# Nanobody replacements against a carrier domain

A serine at the start of a helix marks this site on a carrier domain-containing protein from Actinomycetes. It lies in an Asp-Ser motif, where carrier domains typically receive their phosphopantetheine arm.

Target sequence: MTTDAGPGTRHRLPARPAGPAAGPDPTRSTPMNEPLSPDRIRADVAELLGCDPAEIEPDEDLRDLGLDSVRLMTLVERWRAEGAPELELPDLAEKPELAHWTALLTGAAS

Starting nanobody: QVQLVETGGGLVQPGGSLRLSCTASGYTYDDYIDNWVRQAPGKGLEWLSGILWNGGFIYYVDSVKGRFTISRDNAKNTLYLQMNSLQPDDTAVYFCARLVFGEPFHLEDYWGQGTQVTVSS

Backbone model:
Amino acid sequence: MTTDAGPGTRHRLPARPAGPAAGPDPTRSTPMNEPLSPDRIRADVAELLGCDPAEIEPDEDLRDLGLDSVRLMTLVERWRAEGAPELELPDLAEKPELAHWTALLTGAAS
Amino acid sequence: QVQLVETGGGLVQPGGSLRLSCTASGYTYDDYIDNWVRQAPGKGLEWLSGILWNGGFIYYVDSVKGRFTISRDNAKNTLYLQMNSLQPDDTAVYFCARLVFGEPFHLEDYWGQGTQVTVSS
């Protein structure tokens, strides 16, 4: 059974230090001509996980950062409404990594 | 491990209704999403609706919103799909699927055998 085609081994990072949620990201732009962009996807994920968007590594398992079923379903609903109407829950759930989600959502993965 | 068994499929006329059931047995997981998925003849899987284990979150795809209702009875460990206003395009094998957040880097999914729904005059 082939379970993924992604990178082989991932190292789990230590628990992130507790810190204030990052305020608005002053250096990141939100592309206005596309509903979902890599910066927007990163920002949405960081907002729901309560972490600094710059510190989410692309191949990090988002469940180690606090992703659970509620947060996942919230993202699916949001992103369906905001430019990915064909997004399905298993598309995100199979490989909960920022890089995978970004490629899926910005490439109109077909 | 969990086993899922669907029932309630059958032949129905356009405009009719059916209620599908999916009974789960086996291990009880703490965090999972139950889903209804269908596969029309010659087509891929279409994930129609899902419900969080505690019932606190539900989604539907647009093609079934307002016509289909997902629910669960945790006392009977049973997932339901009430399907109203059925049309020929709803003809498919309907599966229940449980997505379990298991070990890091791994999503566990469990599937029933499927139940046929045929909408035809």
């Amino acid at each position: 059974m082939t379970t993924d085609a992604g990178p082989g081994t991932r190292h789990r990072l230590p628990a992130r230090p507790a810190g204030p949620a990052a305020g608005p990201d002053p250096t990141r732009s939100t592309p206005m001509n596309e509903p979902l962009s890599p910066d927007r996807i990163r920002a949405d994920v960081a907002e729901l996980l309560g972490c600094d968007p710059a510190e989410i590594e692309p191949d990090e398992d988002l469940r180690d950062l606090g992703l659970d079923s509620v947060r996942l379903m919230t993202l699916v609903e949001r992103w369906r409404a905001e430019g990915a109407p064909e997004l399905e829950l298993p598309d995100l759930a199979e490989k909960p990594e920022l890089a995978h989600w970004t490629a899926l959502l910005t490439g109109a993965a077909s | 491990q969990v086993q899922l068994v669907e029932t309630g499929g059958g032949l129905v006329q356009p405009g009719g209704s059916l209620r599908l059931s999916c009974t789960a047995s086996g291990y009880t997981y703490d965090d999972y999403i139950d889903n209804w998925v269908r596969q029309a003849p010659g087509k891929g899987l279409e994930w129609l609706s899902g419900i969080l284990w505690n019932g606190g979150f539900i989604y539907y795809v647009d093609s079934v919103k307002g016509r289909f209702t997902i629910s669960r009875d945790n006392a009977k460990n049973t997932l339901y799909l009430q399907m109203n206003s059925l049309q020929p395009d709803d003809t498919a094998v309907y599966f229940c699927a449980r997505l379990v957040f298991g070990e890091p880097f791994h999503l566990e999914d469990y599937w029933g055998q499927g139940t046929q729904v045929t909408v035809s005059s």

Every structure and outcome here is a prediction, and none rests on a binding measurement. Numbering is sequential along each chain, with no antibody scheme applied. Each step makes one replacement in the nanobody and compares it with the baseline, the best design so far, which at first is the starting sequence.

## 1. Glu103Gly

What does Glu103Gly in CDR3 do?

The modelled interface is about as good as before, so the baseline stands. Glutamate only grazes target Arg63. With glycine the pose shifts, and the backbones of binder Gly103 and Phe101 hydrogen-bond to that arginine, for no net gain.

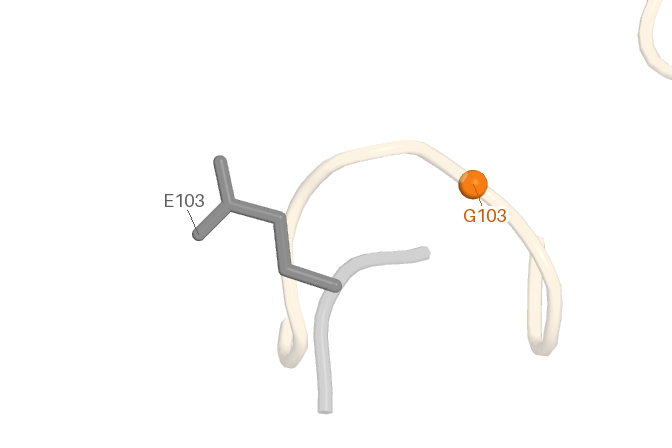
Glu103Gly, with the old residue gray and the new orange; target residues, blue in close-ups, are too distant to appear here. Each close-up shows one of several predicted models, with close polar atoms joined by dashes; the text counts only contacts that most of the models share.

## 2. Phe57Asp

How does Phe57Asp in CDR2 fare?

It is computed to be unfavorable and is dropped. The ring lies against Met73, Thr74 and Glu77 on a target helix, whereas the aspartate variant has no reliable pose. Losing that cover while bringing a negative charge near Glu77 is a plausible cause.

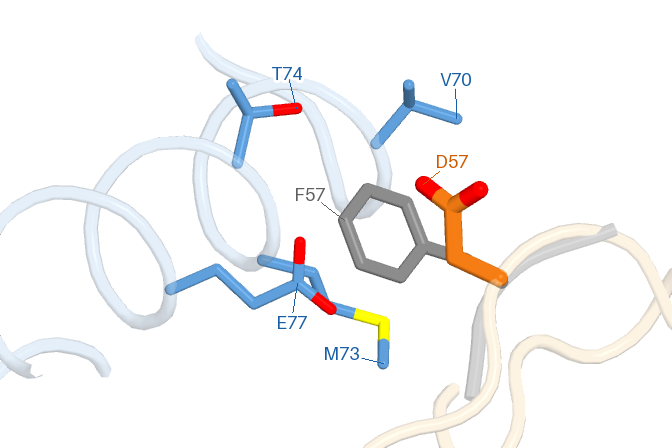
Phe57Asp on the earlier pose, beside target Val70, Met73, Thr74 and Glu77.

## 3. Tyr32Gly

What follows from Tyr32Gly in CDR1?

The modelled interface deteriorates, and tyrosine stays. It has no consistent target contact, yet without it the binder cannot be placed with confidence. Contacts do not explain this; the ring may support the loop's shape, which a flexible glycine could loosen.

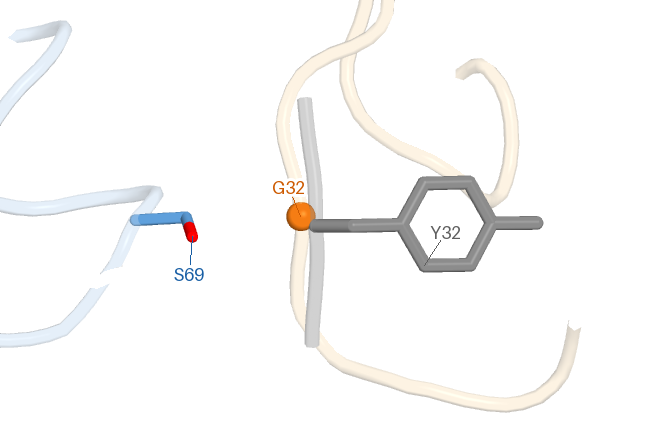
Tyr32Gly on the earlier pose, near target Ser69.

## 4. Phe57Leu

How does Phe57Leu compare with the baseline?

It is computed to be roughly neutral and is not adopted. Leucine still packs against target Met73 but no longer against Thr74 or Glu77, and in the shifted pose binder Trp47 loses its packing on target Glu88. A smaller hydrophobic group appears adequate here.

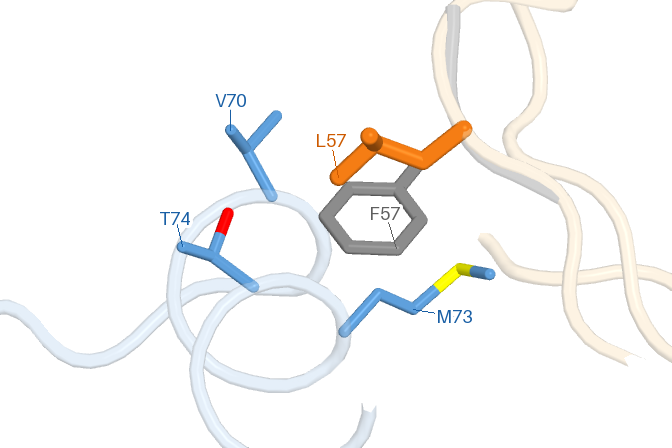
Phe57Leu in the new pose, with target Val70, Met73 and Thr74.

## 5. Asp31His

What is the effect of Asp31His in CDR1?

The modelled interface deteriorates, so aspartate remains. Its carboxylate hydrogen-bonds to target Ser69, while the histidine variant's placement is uncertain. A bulkier, mostly neutral ring probably cannot reproduce that interaction.

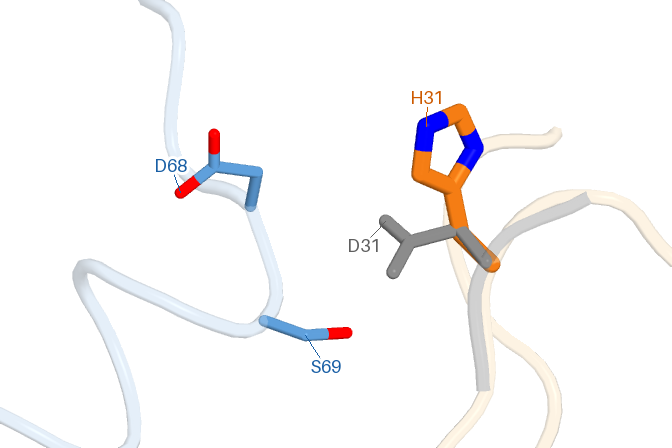
Asp31His on the earlier pose, beside target Asp68 and Ser69.

## 6. Phe57Thr

Where does Phe57Thr leave the design?

The computed outcome is about level, and the baseline is kept. No dependable pose shows what replaces the ring's packing on target Met73, Thr74 and Glu77, so this tolerance is doubtful. Taken with leucine, it hints that aspartate's problem is charge more than size.

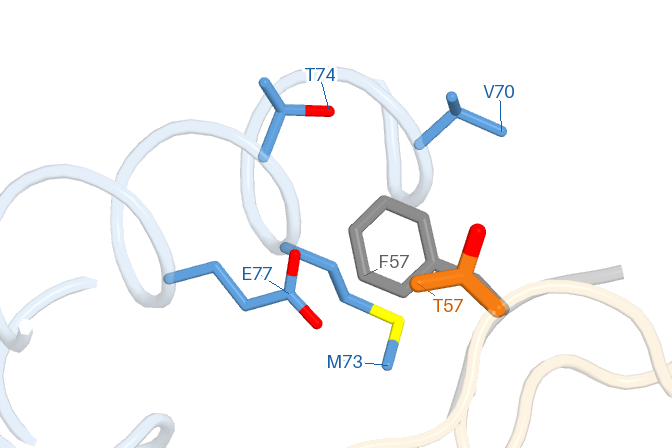
Phe57Thr on the earlier pose, facing target Val70, Met73, Thr74 and Glu77.

## 7. Phe105Trp

What comes of Phe105Trp in CDR3?

The modelled interface neither improves nor deteriorates appreciably, leaving the baseline in place. The pose shifts, but tryptophan rests against target Asp61 as phenylalanine does. Extra aromatic surface seems to offer little beside this acidic loop residue.

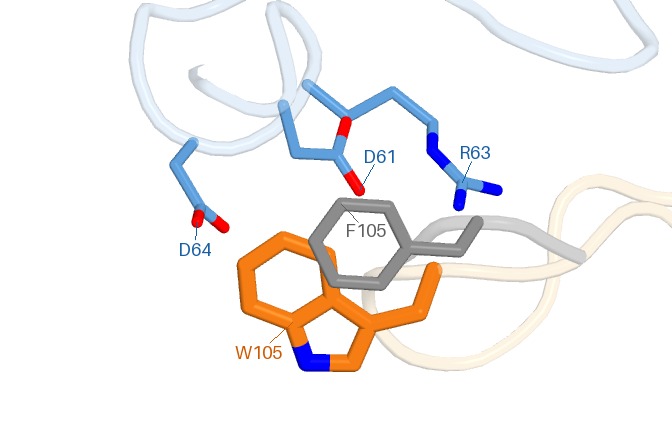
Phe105Trp in the new pose, with target Asp61, Arg63 and Asp64.

## 8. Leu107Lys

How does the design respond to Leu107Lys in CDR3?

The replacement is computed to be unfavorable and is discarded. Leucine packs against target Ala93, and the lysine variant yields no trustworthy pose. Alanine's methyl group likely suits a branched hydrocarbon better than a flexible, charged chain.

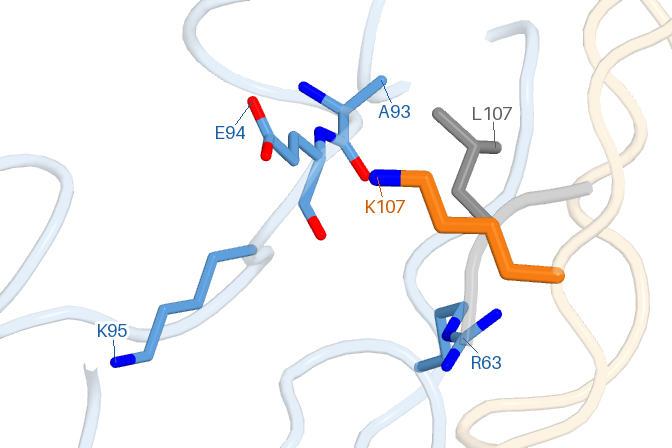
Leu107Lys on the earlier pose, near target Arg63, Ala93, Glu94 and Lys95.

## 9. Ile58Tyr

What does Ile58Tyr in CDR2 change?

Its computed effect is negligible, so isoleucine stays. The original side chain brushes target Met73 and Glu77. After a shift in pose, tyrosine brushes Met73 along with Ala5 and His11 near the target's N-terminus. Neither side chain packs firmly, which may explain the indifference.

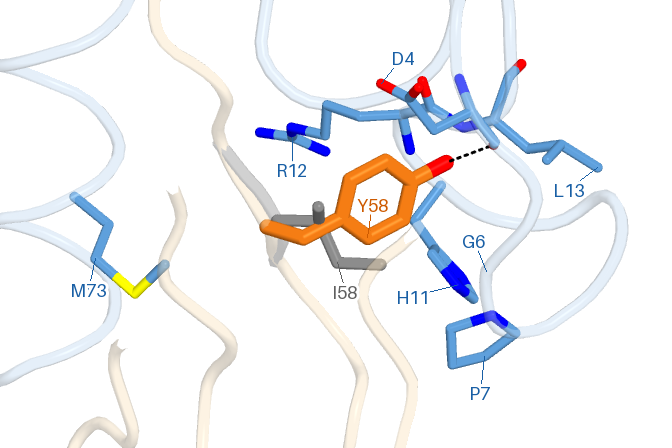
Ile58Tyr in the new pose, with target residues including His11, Arg12, Leu13 and Met73.

## 10. Leu107Arg

What happens with Leu107Arg?

The modelled interface deteriorates, and leucine is retained. Its packing on target Ala93 gives way to an uncertain pose. Since arginine and lysine both do worse, positive charge seems poorly suited here, even with target Glu94 nearby.

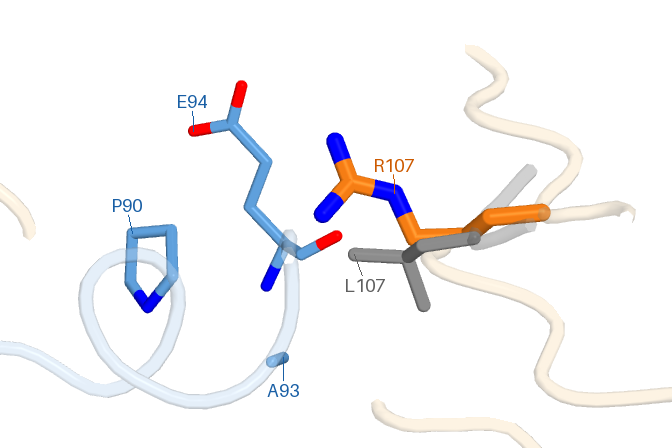
Leu107Arg on the earlier pose, beside target Pro90, Ala93 and Glu94.

## 11. Phe105Met

How does Phe105Met turn out?

It is computed to be about neutral and is not carried forward. The pose shifts, and methionine finds no lasting contact in place of the ring's packing on target Asp61. That packing therefore appears to contribute little.

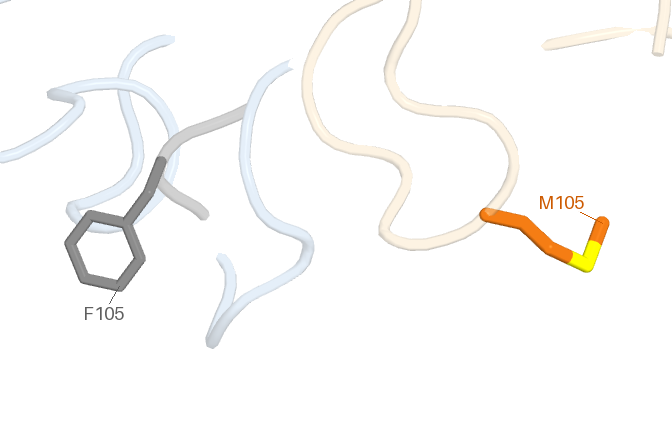
Phe105Met in the new pose, with no target residue near enough to draw.

## 12. Leu52Asn

What results from Leu52Asn in CDR2?

The modelled interface improves, and this variant becomes the baseline. Leucine packs against target Ser69, while asparagine, in a shifted pose, lightly touches Ser69, Val70 and Met73. These faint contacts do not account for the gain, although an amide may be a better neighbor than a hydrocarbon for the serine hydroxyl.

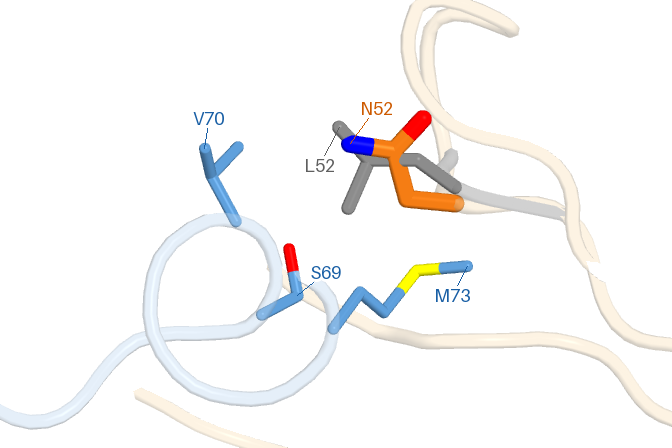
Leu52Asn in the new pose, with target Ser69, Val70 and Met73.

## 13. Ile33Asp

With Asn52 in the binder, what does Ile33Asp in CDR1 do?

The computed result is much the same, so isoleucine is kept. It packs against target Ser69, Met73 and Leu89. In a different pose, aspartate hydrogen-bonds to the side chain and backbone of Ser69 and packs against Ser69 and Val70, but sits near target Asp68. Repulsion and lost hydrophobic packing may cancel the new bonds.

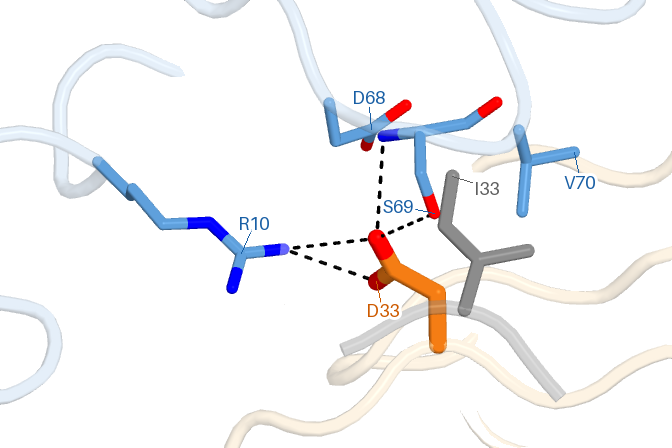
Ile33Asp in the new pose, with target Arg10, Asp68, Ser69 and Val70.

## 14. Gly50Leu

How does Gly50Leu in CDR2 affect the design?

It is computed to be unfavorable and is set aside. Glycine just reaches target Met73, and with leucine no convincing pose emerges. Although the facing surface is hydrophobic, there may be no room for a large side chain.

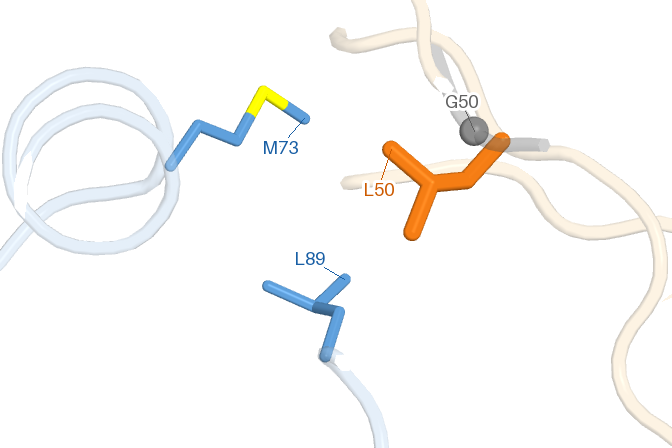
Gly50Leu with target Met73 and Leu89.

## 15. Asp31Arg

What is the outcome of Asp31Arg?

The modelled interface deteriorates sharply, and the baseline holds. Aspartate now hydrogen-bonds to both the backbone and side chain of target Ser69, despite lying close to target Asp68. Arginine could in principle pair with that acid, but its variant has no reliable pose. A short acceptor for the serine seems to matter more than matching the neighboring charge.

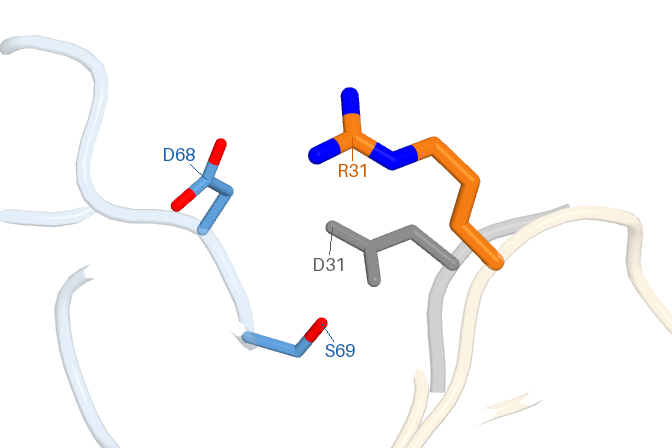
Asp31Arg on the earlier pose, beside target Asp68 and Ser69.

## 16. Phe105Gly

Where does Phe105Gly lead?

The replacement is computed to be favorable and joins Asn52 in the baseline. Phenylalanine by now only skims target Arg63, whereas glycine makes a backbone hydrogen bond to target Asp61. As the pose shifts, binder Asp31 gains packing on target Ser69, and binder Leu107 on target Glu94.

Glycine may let the main chain approach more closely than bulky residues allow. That fits the neutral results for tryptophan and methionine, though those come from an earlier baseline.

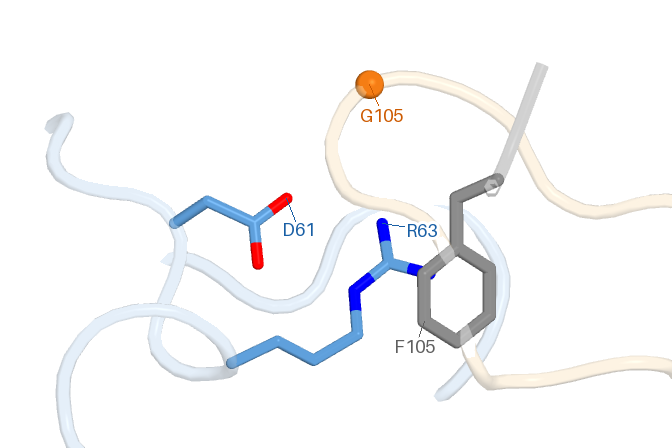
Phe105Gly in the new pose, with target Asp61 and Arg63.

## 17. Asp109Phe

How does Asp109Phe in CDR3 fare?

The modelled interface improves, and phenylalanine enters the baseline. A salt bridge to target Arg10 is exchanged for packing on target Leu89 and Pro90. Covering this nonpolar patch plausibly outweighs an ion pair with the probably flexible N-terminal segment.

The accompanying shift in pose may also contribute. Binder Leu99 gains packing on target Ala93, binder Phe101 trades target Leu67 for Ser69, and binder Leu107 trades target Glu94 for Arg63.

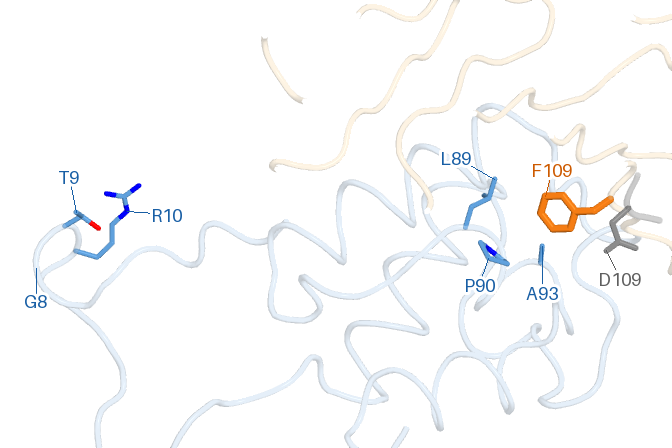
Asp109Phe with target residues including Arg10, Leu89, Pro90 and Ala93.

## 18. Asp31Asn

What follows from Asp31Asn?

It is computed to be strongly unfavorable, so aspartate stays. Asparagine keeps the hydrogen bond to the backbone of target Ser69 but loses the side-chain bond and the packing there. Neither removing the like charge beside target Asp68 nor new packing of binder Phe57 on target Val70 in the shifted pose compensates. With histidine and arginine also worse, the carboxylate itself appears important, perhaps as a stronger acceptor at the start of a helix.

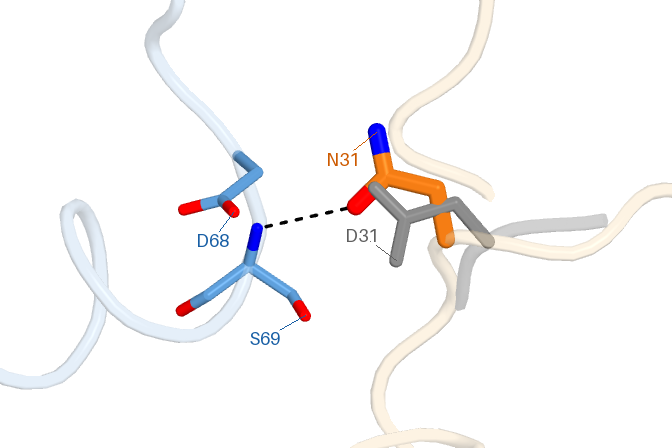
Asp31Asn in the new pose, with target Asp68 and Ser69.

## 19. Leu107Tyr

What does Leu107Tyr do?

The modelled interface deteriorates, and the baseline is unchanged. Leucine fits against target Arg63, Ala93 and Pro96, while tyrosine lies against Ala93 and Glu94. Like lysine and arginine, it may be too long or too polar for this spot.

Other contacts move with the pose, which clouds the cause. Binder Trp47 gains a hydrogen bond to target Glu88, binder Phe57 gains packing on target Val70, binder Phe101 swaps target Ser69 for Leu67, and binder Asp31 moves away from target Asp68.

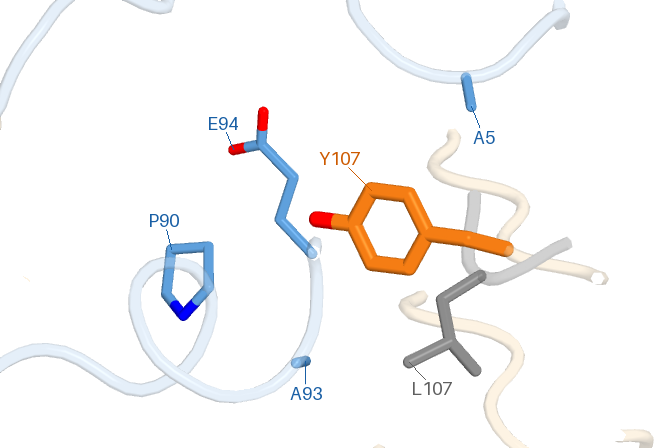
Leu107Tyr in the new pose, with target Ala5, Pro90, Ala93 and Glu94.

## What this target wants from a binder

The best design combines Leu52Asn, Phe105Gly and Asp109Phe. Its modelled interface is far better than the starting one and is predicted with confidence.

Final nanobody: QVQLVETGGGLVQPGGSLRLSCTASGYTYDDYIDNWVRQAPGKGLEWLSGINWNGGFIYYVDSVKGRFTISRDNAKNTLYLQMNSLQPDDTAVYFCARLVFGEPGHLEFYWGQGTQVTVSS

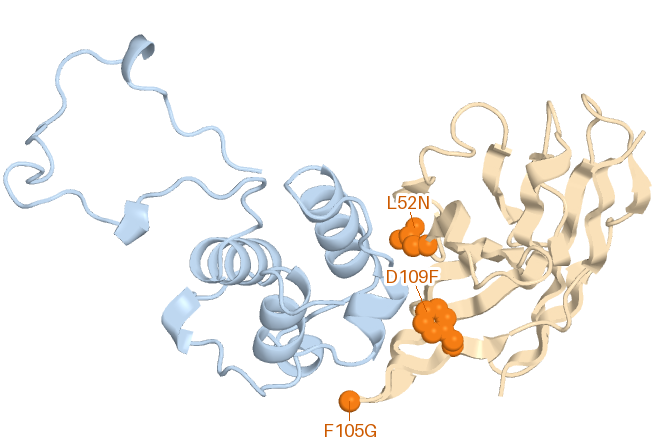
The final complex, with the target pale blue, the binder pale orange and the replacements Leu52Asn, Phe105Gly and Asp109Phe as orange spheres.

Around target Ser69, the predictions favor short polar side chains. Binder Asp31 hydrogen-bonds to the serine's backbone and side chain, and every replacement tried there does worse. Binder Asn52 also hydrogen-bonds to the serine in the final model, while binder Phe101 packs against target Asp68, Ser69 and Leu72.

Across the helices, they favor hydrophobic and aromatic cover. Binder Ile33, Phe57 and Tyr59 gather on target Met73, although positions 33 and 57 tolerate some change. Binder Trp47, Leu99 and Phe109 together cover target Glu88, Leu89, Pro90 and Ala93. Leucine is the preferred residue among those tried at binder position 107, against target Arg63, Ala93 and Pro96.

Near target Asp61 and Arg63, the predictions favor glycine at binder position 105. Its bond to Asp61 is not among the final contacts, where the backbone of binder Glu103 bonds to Arg63, so the benefit may lie in how the loop settles.

The predictions argue against replacing the binder's carboxylate at 31, stripping Tyr32 to glycine, or introducing bulk at 50, negative charge at 57, or a long charged or polar side chain at 107.